Mutating an antibody Fv against a SprT-like protein

The target is a SprT-like domain-containing protein from a viral metagenome, possibly just one domain of it: MKDPDHYYKSFSKKDLSMRKISSQEDYHFLIEKSSRDFSVYEKNKIINCVSNVESVLKNVNEPWFDGVKACKTPWKFGSVSGKLYEGGLPHTRYDVIILPEYAITNYTDAELSKLILHEKIHVYQKMYPKDIDKYIQYHHFYKKIHRNQVNDARANPDLDEWIYSDSNNQSYMALYKTNSSNITDVTFYPNNSHFYEHPYEKMAYDMEKKLTQ

The starting binder is an antibody Fv with heavy and light variable domains: VH: DVQLQESGPSLVKPSQTLSLTCSVTGDSITGGYWSWIRKFPGNRLEYMGFVLYFGLRGYNPSLKSRISITRDTSKNQYYLDLNSVTTEDTATYYCANANGEYWGQGTLVTVSA VL: DIVLTQSPATLSVTPGNSVSLSCRASQSIYKLLHWYQQKSHESPRLLIKYASSLVSGIPSRFSGSGSGTDFTLSINSVETEDFGMYFCQQDVSAPDTFGGGTKLEIK

Backbone model:
């Protein structure tokens, strides 16, 4: 049970090459090579950020999001350094939030809290998919095609394996650039300046705004 | 063809903030890592830090809280701010894309009274 | 920080001869080692990425090898345009670091 979110088993050849591995089975070595332990200081910083995030989330109640339930879902963290594993990006693997070292060491408590909230929304999305179906319907998104049918579409552990479209039939995706060197070298569609490739990302960014109110 | 170009002052007084702009053409800065590197007298290169999409960034610990790298995707520019400079910050400053294939020409910044 | 130690500091060579430049890492960086050339008054130019992958447009006389901690840049039949500084760089662990450089000069 090493891939509970079924992430790397759907990798394309481009997904493998952008991660510098030759097969899906090699993915575990990326995790092993990149993992680090938290210091006592870092653990305390994360605990404080979790408290900040919970103080905001517990008051959020939408048809598609139960803030009390989100807070009761266990908080699990891992940390990585470098760009080898998932391009050095923060992400969520099933119920575990993965924080890159640069975020922990360089960010203020407010900035790190915003990142942690973002990733907790992805935990929620994986744990409570029926709630997220309501969000998808509310914002008029629909599953258009499977990611494996779109050339150069990037695998993302925070998301499901579907390309979504809006009511104007605009497809939301991240495509590897022509001369990509790693998984961060993407162009976002339909609008590159908006940065989100999926309604799950839209939901997470909408929730981040709760911290700045 | 991707091109990067540094701009900003060539002379900065000690204790002031060094501010530089990297203008990018031929590629969007939305995706990928976008970096600042500097070269000291004596040919020592130092990676200063990066900015990435969604406001993600990472800095060299030696620069601690003195450094800020930001971006404006509508102008396709990213920026370096280095606070409280000393003469030891005199260097040629380069902007570069993540894989190092494209570098700006570099701009010499002298920190002197 | 991962320290990259380049040797020799200076390498004198007659054009037409071949040379090898060494870069040694203080811990494993797998194959995430890149080689740059920098001539006077120019920006660094990427030659080799990921230890051994030649960048498009770089002459085939350049090659790279190694993994783990020990890496080599080789120049077969050095040309006069090849003289200058050579740097290795790692991007496995933050902060990214560069070697101290090897100056390739005419004998």
């Amino acid at each position: 049970m090493k891939d509970p979110d079924h992430y790397y088993k759907s990798f394309s050849k481009k997904d493998l090459s952008m991660r510098k591995i030759s097969s899906q089975e090699d993915y575990h070595f990326l995790i092993e090579k990149s993992s680090r332990d938290f210091s006592v200081y870092e653990k305390n910083k994360i605990i404080n950020c979790v408290s900040n995030v919970e103080s905001v989330l517990k008051n959020v109640n939408e048809p598609w999001f139960d803030g009390v339930k989100a807070c009761k879902t266990p908080w699990k963290f891992g940390s990585v350094s470098g760009k080898l594993y998932e391009g050095g990006l923060p992400h969520t693997r099933y119920d575990v939030i993965i924080l890159p070292e640069y975020a922990i060491t360089n960010y203020t408590d407010a900035e790190l809290s915003k990142l942690i909230l973002h990733e907790k929304i992805h935990v929620y999305q994986k744990m409570y998919p029926k709630d997220i179906d309501k969000y998808i319907q509310y914002h008029h998104f629909y599953k258009k095609i499977h990611r494996n049918q779109v050339n150069d579409a990037r695998a993302n552990p925070d998301l499901d394996e579907w390309i979504y479209s809006d009511s104007n039939n605009q497809s939301y995706m991240a495509l590897y650039k022509t001369n990509s060197s790693n998984i961060t070298d993407v162009t976002f569609y339909p609008n590159n300046s908006h940065f989100y490739e999926h309604p799950y990302e839209k939901m997470a960014y909408d929730m981040e705004k709760k911290l700045t109110q | 063809d991707v091109q990067l170009q540094e701009s900003g002052p060539s002379l900065v007084k000690p204790s002031q903030t060094l501010s530089l702009t990297c203008s990018v053409t031929g590629d969007s800065i939305t995706g990928g890592y976008w970096s600042w590197i500097r070269k000291f007298p004596g040919n020592r290169l130092e990676y200063m830090g990066f900015v990435l999409y969604f406001g993600l960034r990472g800095y060299n610990p030696s620069l601690k809280s003195r450094i800020s790298i930001t971006r404006d995707t509508s102008k396709n520019q990213y920026y370096l701010d280095l606070n409280s400079v000393t003469t030891e910050d005199t260097a040629t400053y380069y902007c570069a894309n993540a894989n190092g294939e494209y570098w700006g020409q570099g701009t010499l910044v002298t920190v002197s009274a | 920080d991962i320290v990259l130690t380049q040797s020799p500091a200076t390498l004198s060579v007659t054009p037409g001869n071949s040379v090898s430049l060494s870069c040694r890492a203080s811990q494993s960086i797998y194959k995430l080692l890149h080689w740059y050339q920098q001539k006077s008054h120019e920006s660094p130019r990427l030659l080799i990425k990921y230890a051994s992958s030649l960048v498009s447009g770089i002459p085939s006389r350049f090659s790279g090898s190694g993994s783990g901690t020990d890496f080599t840049l080789s120049i077969n039949s050095v040309e006069t345009e090849d003289f200058g500084m050579y740097f290795c760089q790692q991007d496995v662990s933050a902060p990214d670091t560069f070697g101290g450089g090897t100056k390739l000069e005419i004998k």

Numbering runs sequentially along each chain, without a standard antibody scheme. The site consists largely of target loops, including those bearing K83, L89, Y107, K177 and T184, with helices contributing K33, Y102 and E111, and a strand contributing F188. The heavy chain makes most of the starting contacts, through CDR-H1 and CDR-H2.

All structures and binding changes here are computed, not measured in the lab. Each variant is compared with the baseline, the best design so far.

Variant 1. Problem: Heavy G32, in CDR-H1, forms a backbone-to-backbone hydrogen bond with target T184. We need a binder at least as good as the baseline. Does heavy G32T clear that bar? Solution: No, it is predicted to fall far short, and the baseline stays. No reliable pose emerges, so the new contacts are unknown. Such a close approach of backbones may leave no room for a branched side chain.

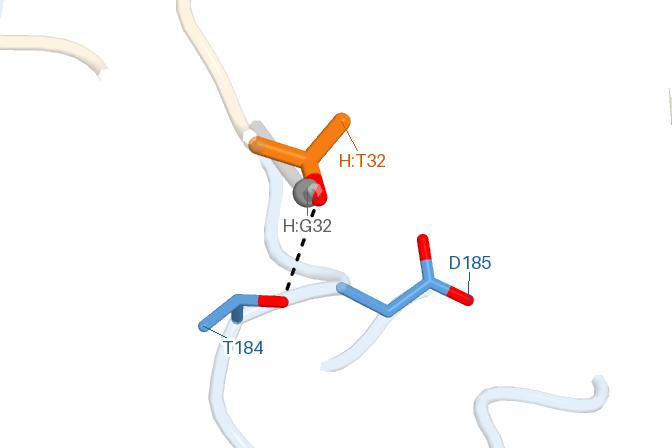
Heavy G32T beside target T184 and D185, with the old side chain gray, the new one orange and target residues blue. Dashes in these pictures mark polar contacts in a single prediction; the text goes by what most predictions agree on, which may be fewer bonds.

Variant 2. Problem: Heavy G58, in CDR-H2, only grazes target Y102 and N106. How does heavy G58T affect the thermodynamic favourability of binding? Solution: Predicted favourability drops sharply, and the mutation is discarded. The complex cannot be modelled with confidence. The sparse original contacts do not explain this, though glycine may permit a backbone shape or tight fit that threonine cannot.

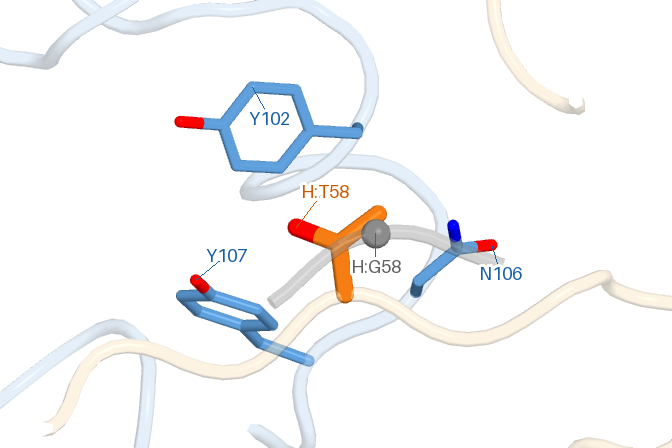
Heavy G58T with target Y102, N106 and Y107.

Variant 3. Problem: Heavy F50, in CDR-H2, rests against target Y102. How does heavy F50W change affinity? Solution: It probably leaves predicted affinity unchanged, so F50 stays. Tryptophan keeps Y102 and reaches target K83, but heavy L52 loses contact with target L89. The gain and loss may cancel.

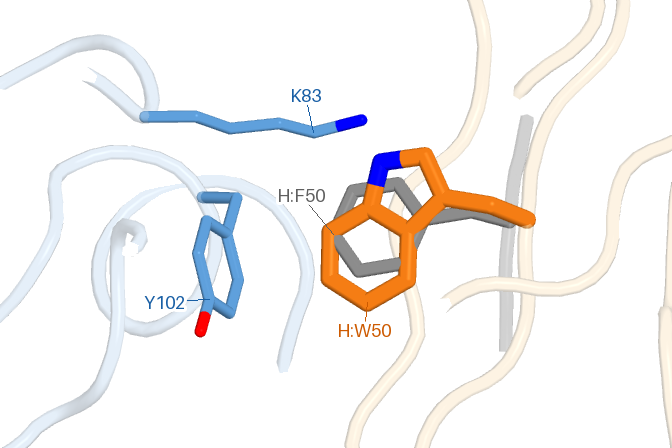
Heavy F50W with target K83 and Y102.

Variant 4. Problem: Heavy F54, in CDR-H2, lies against target F188, F195 and Y205, while light Y30, in CDR-L1, leans on target K33. What verdict would you give heavy F54W/light Y30S? Solution: Unfavourable; predicted binding goes down, and neither is kept. Heavy W54 leaves F188 but contacts target P90, L115, H118, F195 and Y205, with hydrogen bonds to Y205 and E208. Light S30 hardly reaches K33. Lost light-chain packing or an awkward tryptophan fit could be responsible; added contacts do not guarantee a gain.

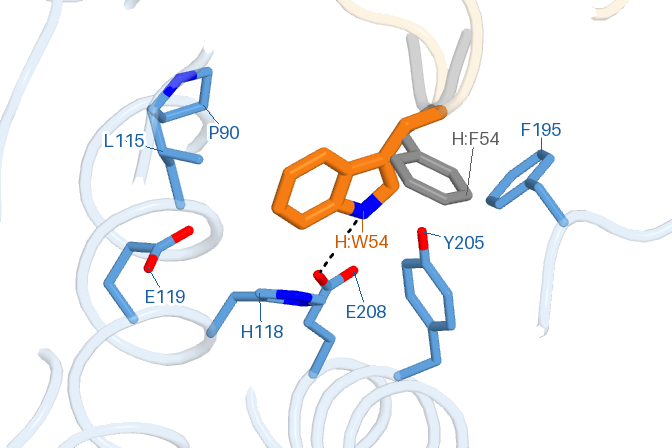
Heavy F54W among target P90, L115, H118, F195, Y205 and E208.

Variant 5. Problem: Heavy F54 has those same aromatic neighbours, and heavy N99, in CDR-H3, touches target S181. Does heavy F54R/N99D make the binder less effective? Solution: No, it is predicted to be more effective, and becomes the baseline. Heavy R54 lies against target H118, hydrogen-bonds to it and forms a salt bridge with target E119. Heavy D99 hydrogen-bonds to target S181 and N182, although it sits near the like charge of target D185. The new polar pairings plausibly outweigh the lost aromatic packing, but neither mutation can be credited alone.

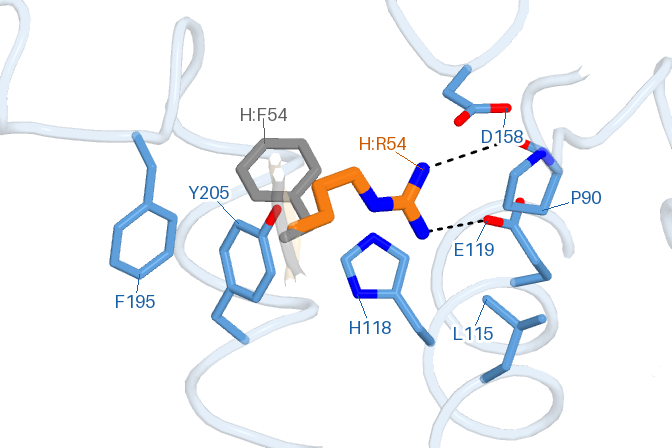
Heavy F54R with target H118, E119, F195 and Y205.

Variant 6. Problem: Heavy F50 contacts target Y102, and light V92, in CDR-L3, just brushes target S81 and G82. Does heavy F50Y/light V92L at least match the baseline? Solution: No, it falls short in the prediction and is dropped. Heavy Y50 contacts target K83 and Y102, and light L92 meets target L84. Elsewhere, heavy D27 comes near target D185. That repulsion, or burial of an unpaired tyrosine hydroxyl, might cost more than the packing adds.

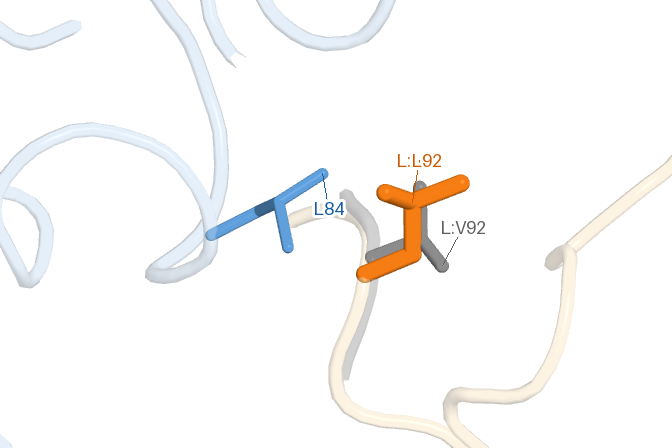
Light V92L beside target L84.

Variant 7. Problem: Heavy R57, in CDR-H2, lies against target Y107, hydrogen-bonds to it through the backbone and forms a salt bridge with target E111. What does heavy R57K do to the favourability of binding? Solution: It is essentially unaffected in the model, so R57 stays. Lysine preserves these interactions, and heavy framework K64 gains a hydrogen bond to the backbone of target T105. Either long, positive side chain appears able to reach E111.

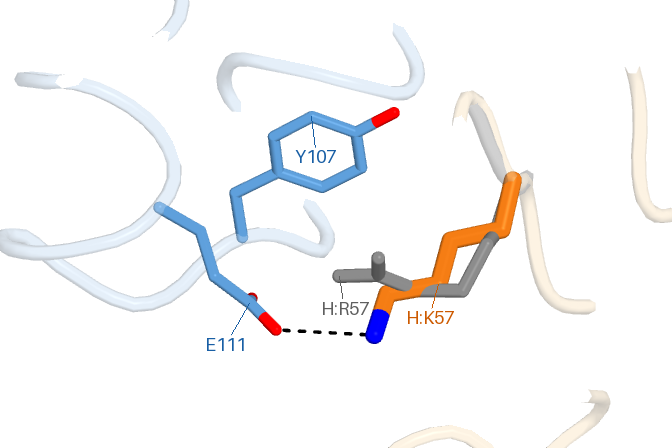
Heavy R57K with target Y107 and E111.

Variant 8. Problem: Heavy Y33, in CDR-H1, contacts target K83, G87 and T184 and hydrogen-bonds to the G87 backbone. Heavy Y53, in CDR-H2, contacts target L89, T184 and F188 and hydrogen-bonds to target R154. How does heavy Y33N/Y53H change affinity? Solution: It probably lowers predicted affinity greatly, and both tyrosines stay. The model finds no trustworthy arrangement. Shorter side chains likely cannot supply the same packing and hydrogen bonds, though the blame cannot be divided.

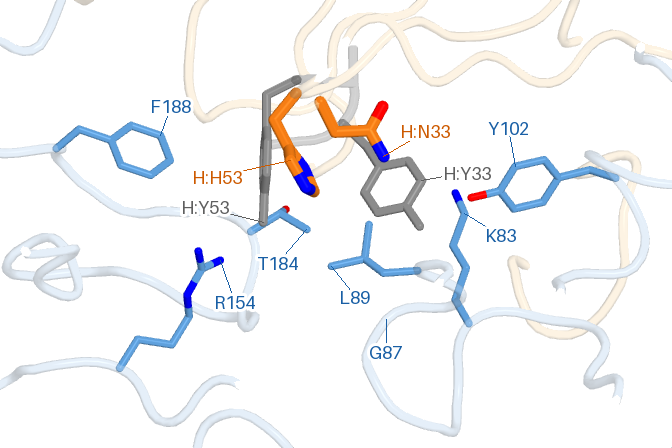
Heavy Y33N/Y53H with target K83, G87, L89, R154, T184 and F188.

Variant 9. Problem: Heavy Y33 again has its hydrogen bond to target G87, and light Y50, in CDR-L2, rests on target K20. What is your verdict on heavy Y33F/light Y50K? Solution: Strongly unfavourable; predicted binding plunges, and the baseline stands. Heavy F33 keeps target K83 and T184 but, lacking a hydroxyl, loses G87. Light K50 still touches K20, pairing two positive side chains, and heavy D27 approaches target D185. Any of these could contribute.

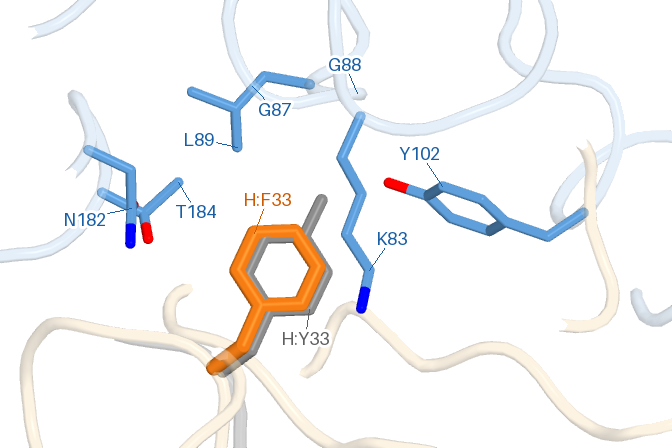
Heavy Y33F with target K83, G87 and T184.

Variant 10. Problem: Heavy D27, in CDR-H1, forms a salt bridge with target K177, and light Y30 contacts target K33. Does heavy D27N/light Y30P make the binder less effective? Solution: Yes, it is expected to be less effective, so neither carries forward. Heavy N27 holds K177 by a hydrogen bond without the charge pairing. Light P30 touches target K33 and L84. Losing the salt bridge is a plausible cost, as is replacing a broad ring with a backbone-constraining proline.

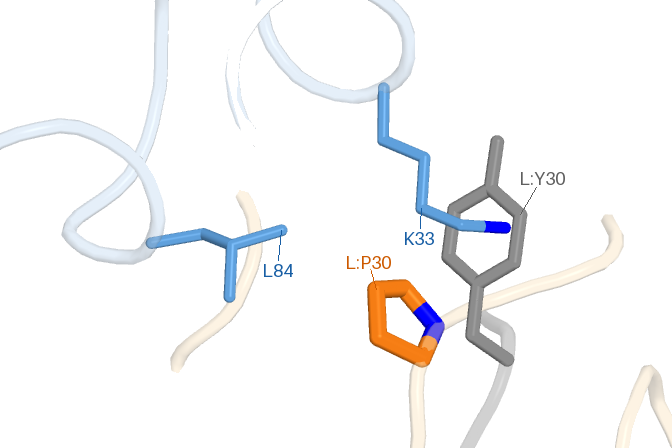
Light Y30P with target K33 and L84.

Variant 11. Problem: Heavy R57 spans target Y107 and E111, forming a salt bridge with the latter. Does heavy R57Y meet the bar set by the baseline? Solution: Yes, it is predicted to surpass it, and takes its place. Tyrosine retains the Y107 interactions and both lies against and hydrogen-bonds to E111, although heavy Y59 loses its packing against target N106. A rigid ring with a polar tip seems to suit this surface better than a flexible positive chain.

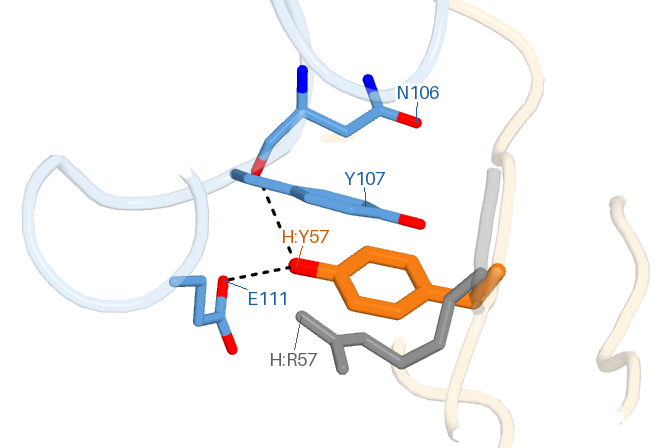
Heavy R57Y with target N106, Y107 and E111.

Variant 12. Problem: In CDR-L3, light V92 skims target S81 and G82, and light A94 has no lasting target contact. How does light V92Y/A94V affect the favourability of binding? Solution: Computed favourability goes up, and both mutations join the baseline. Light Y92 hydrogen-bonds to the backbone of target K33, while its own backbone bonds to that of target G82. Light V94 nestles against target E101 and Y102, with a backbone hydrogen bond to E101. Light Y30 also gains target F29. Together, the mutations seem to engage an underused loop.

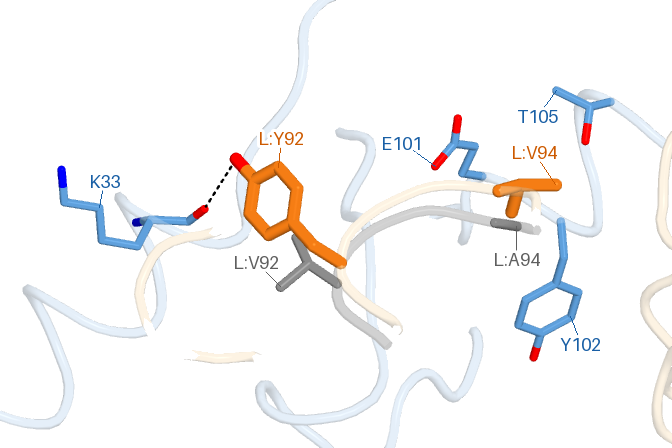
Light V92Y/A94V with target K33, E101, Y102 and T105, the old binder laid onto the new pose.

Variant 13. Problem: In this baseline, light Y50 lies against target L84. How does light Y50E change affinity? Solution: Predicted affinity is probably unchanged, and Y50 stays. Glutamate leaves L84 to contact target K20 and form a salt bridge with it. This looks like an even exchange of packing for charge pairing.

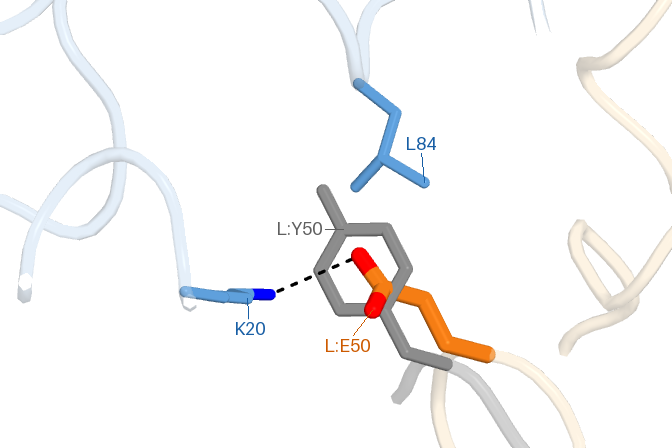
Light Y50E with target K20 and L84.

Variant 14. Problem: Heavy G32 bonds to the backbone of target T184, and heavy F50 sits against target Y102. What verdict does heavy G32A/F50L deserve? Solution: Very unfavourable; modelled binding falls steeply, and both are discarded. Heavy A32 loses the hydrogen bond, and heavy L50 leaves Y102, merely grazing target K83. Heavy L52 and Y53 lose T184, and Y53 loses its bond to target R154. Together with G32T, this suggests that even a methyl group disturbs the fit, although F50L may share the blame.

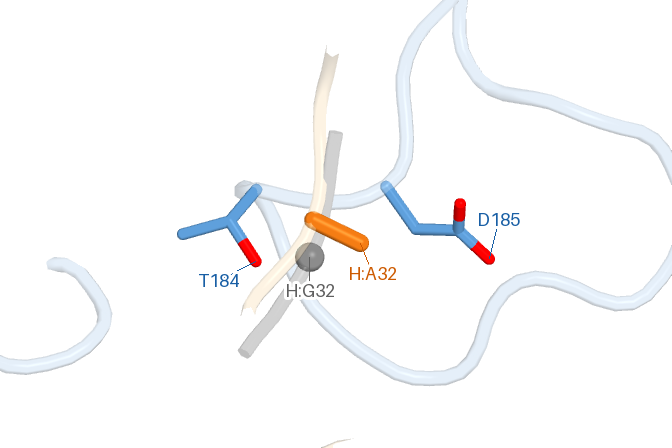
Heavy G32A beside target T184 and D185.

Variant 15. Problem: Heavy Y57 contacts and hydrogen-bonds to both target Y107 and E111. Does heavy Y57I make the binder less effective? Solution: Yes, it is predicted to be less effective, so tyrosine stays. Isoleucine keeps the Y107 interactions but loses E111, and light V94 loses its hold on target E101. Arginine, lysine and tyrosine all reach E111 with a polar tip, which is probably what isoleucine lacks.

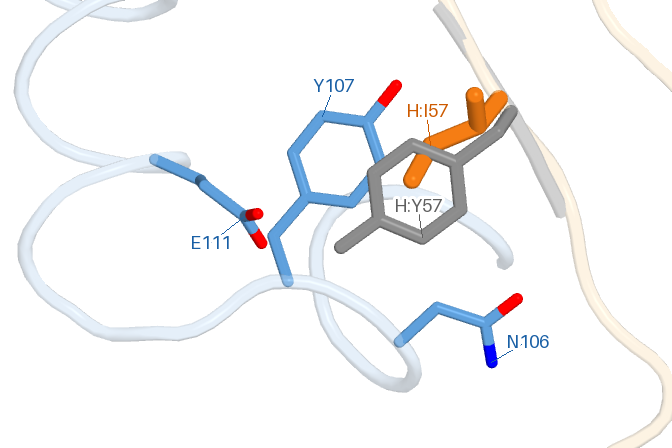
Heavy Y57I with target N106, Y107 and E111.

Variant 16. Problem: The heavy Y33 and Y57 side chains hydrogen-bond to the target's G87 backbone and E111, respectively. Is heavy Y33F/Y57N at least as good as the baseline? Solution: No, the prediction puts it far below, and it is dropped. Heavy F33 keeps its packing but loses the G87 bond. Heavy N57, apparently too short for E111, retains only the backbone bond to target Y107. Light Y30 loses target F29, and light V94 loses target E101. Both variants containing Y33F fare very poorly, which implicates the hydroxyl without isolating it.

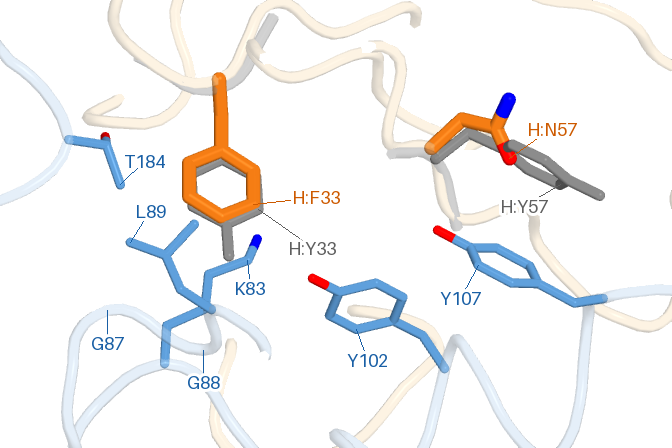
Heavy Y33F/Y57N with target K83, G87, Y107 and T184.

The best design is variant 12, carrying heavy F54R/R57Y/N99D and light V92Y/A94V. It is predicted to bind far better than the start, with a confidently modelled interface.

Its sequence is: VH: DVQLQESGPSLVKPSQTLSLTCSVTGDSITGGYWSWIRKFPGNRLEYMGFVLYRGLYGYNPSLKSRISITRDTSKNQYYLDLNSVTTEDTATYYCANADGEYWGQGTLVTVSA VL: DIVLTQSPATLSVTPGNSVSLSCRASQSIYKLLHWYQQKSHESPRLLIKYASSLVSGIPSRFSGSGSGTDFTLSINSVETEDFGMYFCQQDYSVPDTFGGGTKLEIK

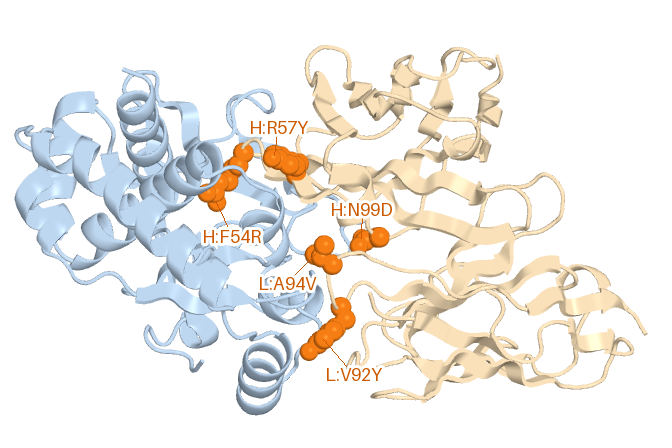
The final complex, with the target pale blue, the binder pale orange and side chains that differ from the start as orange spheres.

What does this target want from a binder? The predictions favor a close-fitting heavy-chain core: glycine at 32 against target T184, glycine at 58, an aromatic ring at 50 against target Y102, and tyrosines at 33 and 53 bonding to target G87 and R154. Heavy 57 needs a long side chain with a polar tip for target E111, and tyrosine is the best of those tried.

Around that core, they favor keeping heavy D27 for target K177 and light Y30 for target F29 and K33, though the evidence comes from paired mutations. Heavy R54, facing target H118 and E119, is favored together with heavy D99, facing target S181 and N182. Light Y92 and V94 are likewise favored as a pair, engaging target K33, G82, E101 and Y102. Light 50 accepts tyrosine or glutamate.

The predictions argue against enlarging either glycine, shortening heavy 57, or stripping the core tyrosines of their reach or hydroxyls. They also caution against adding bulk merely to gain contacts.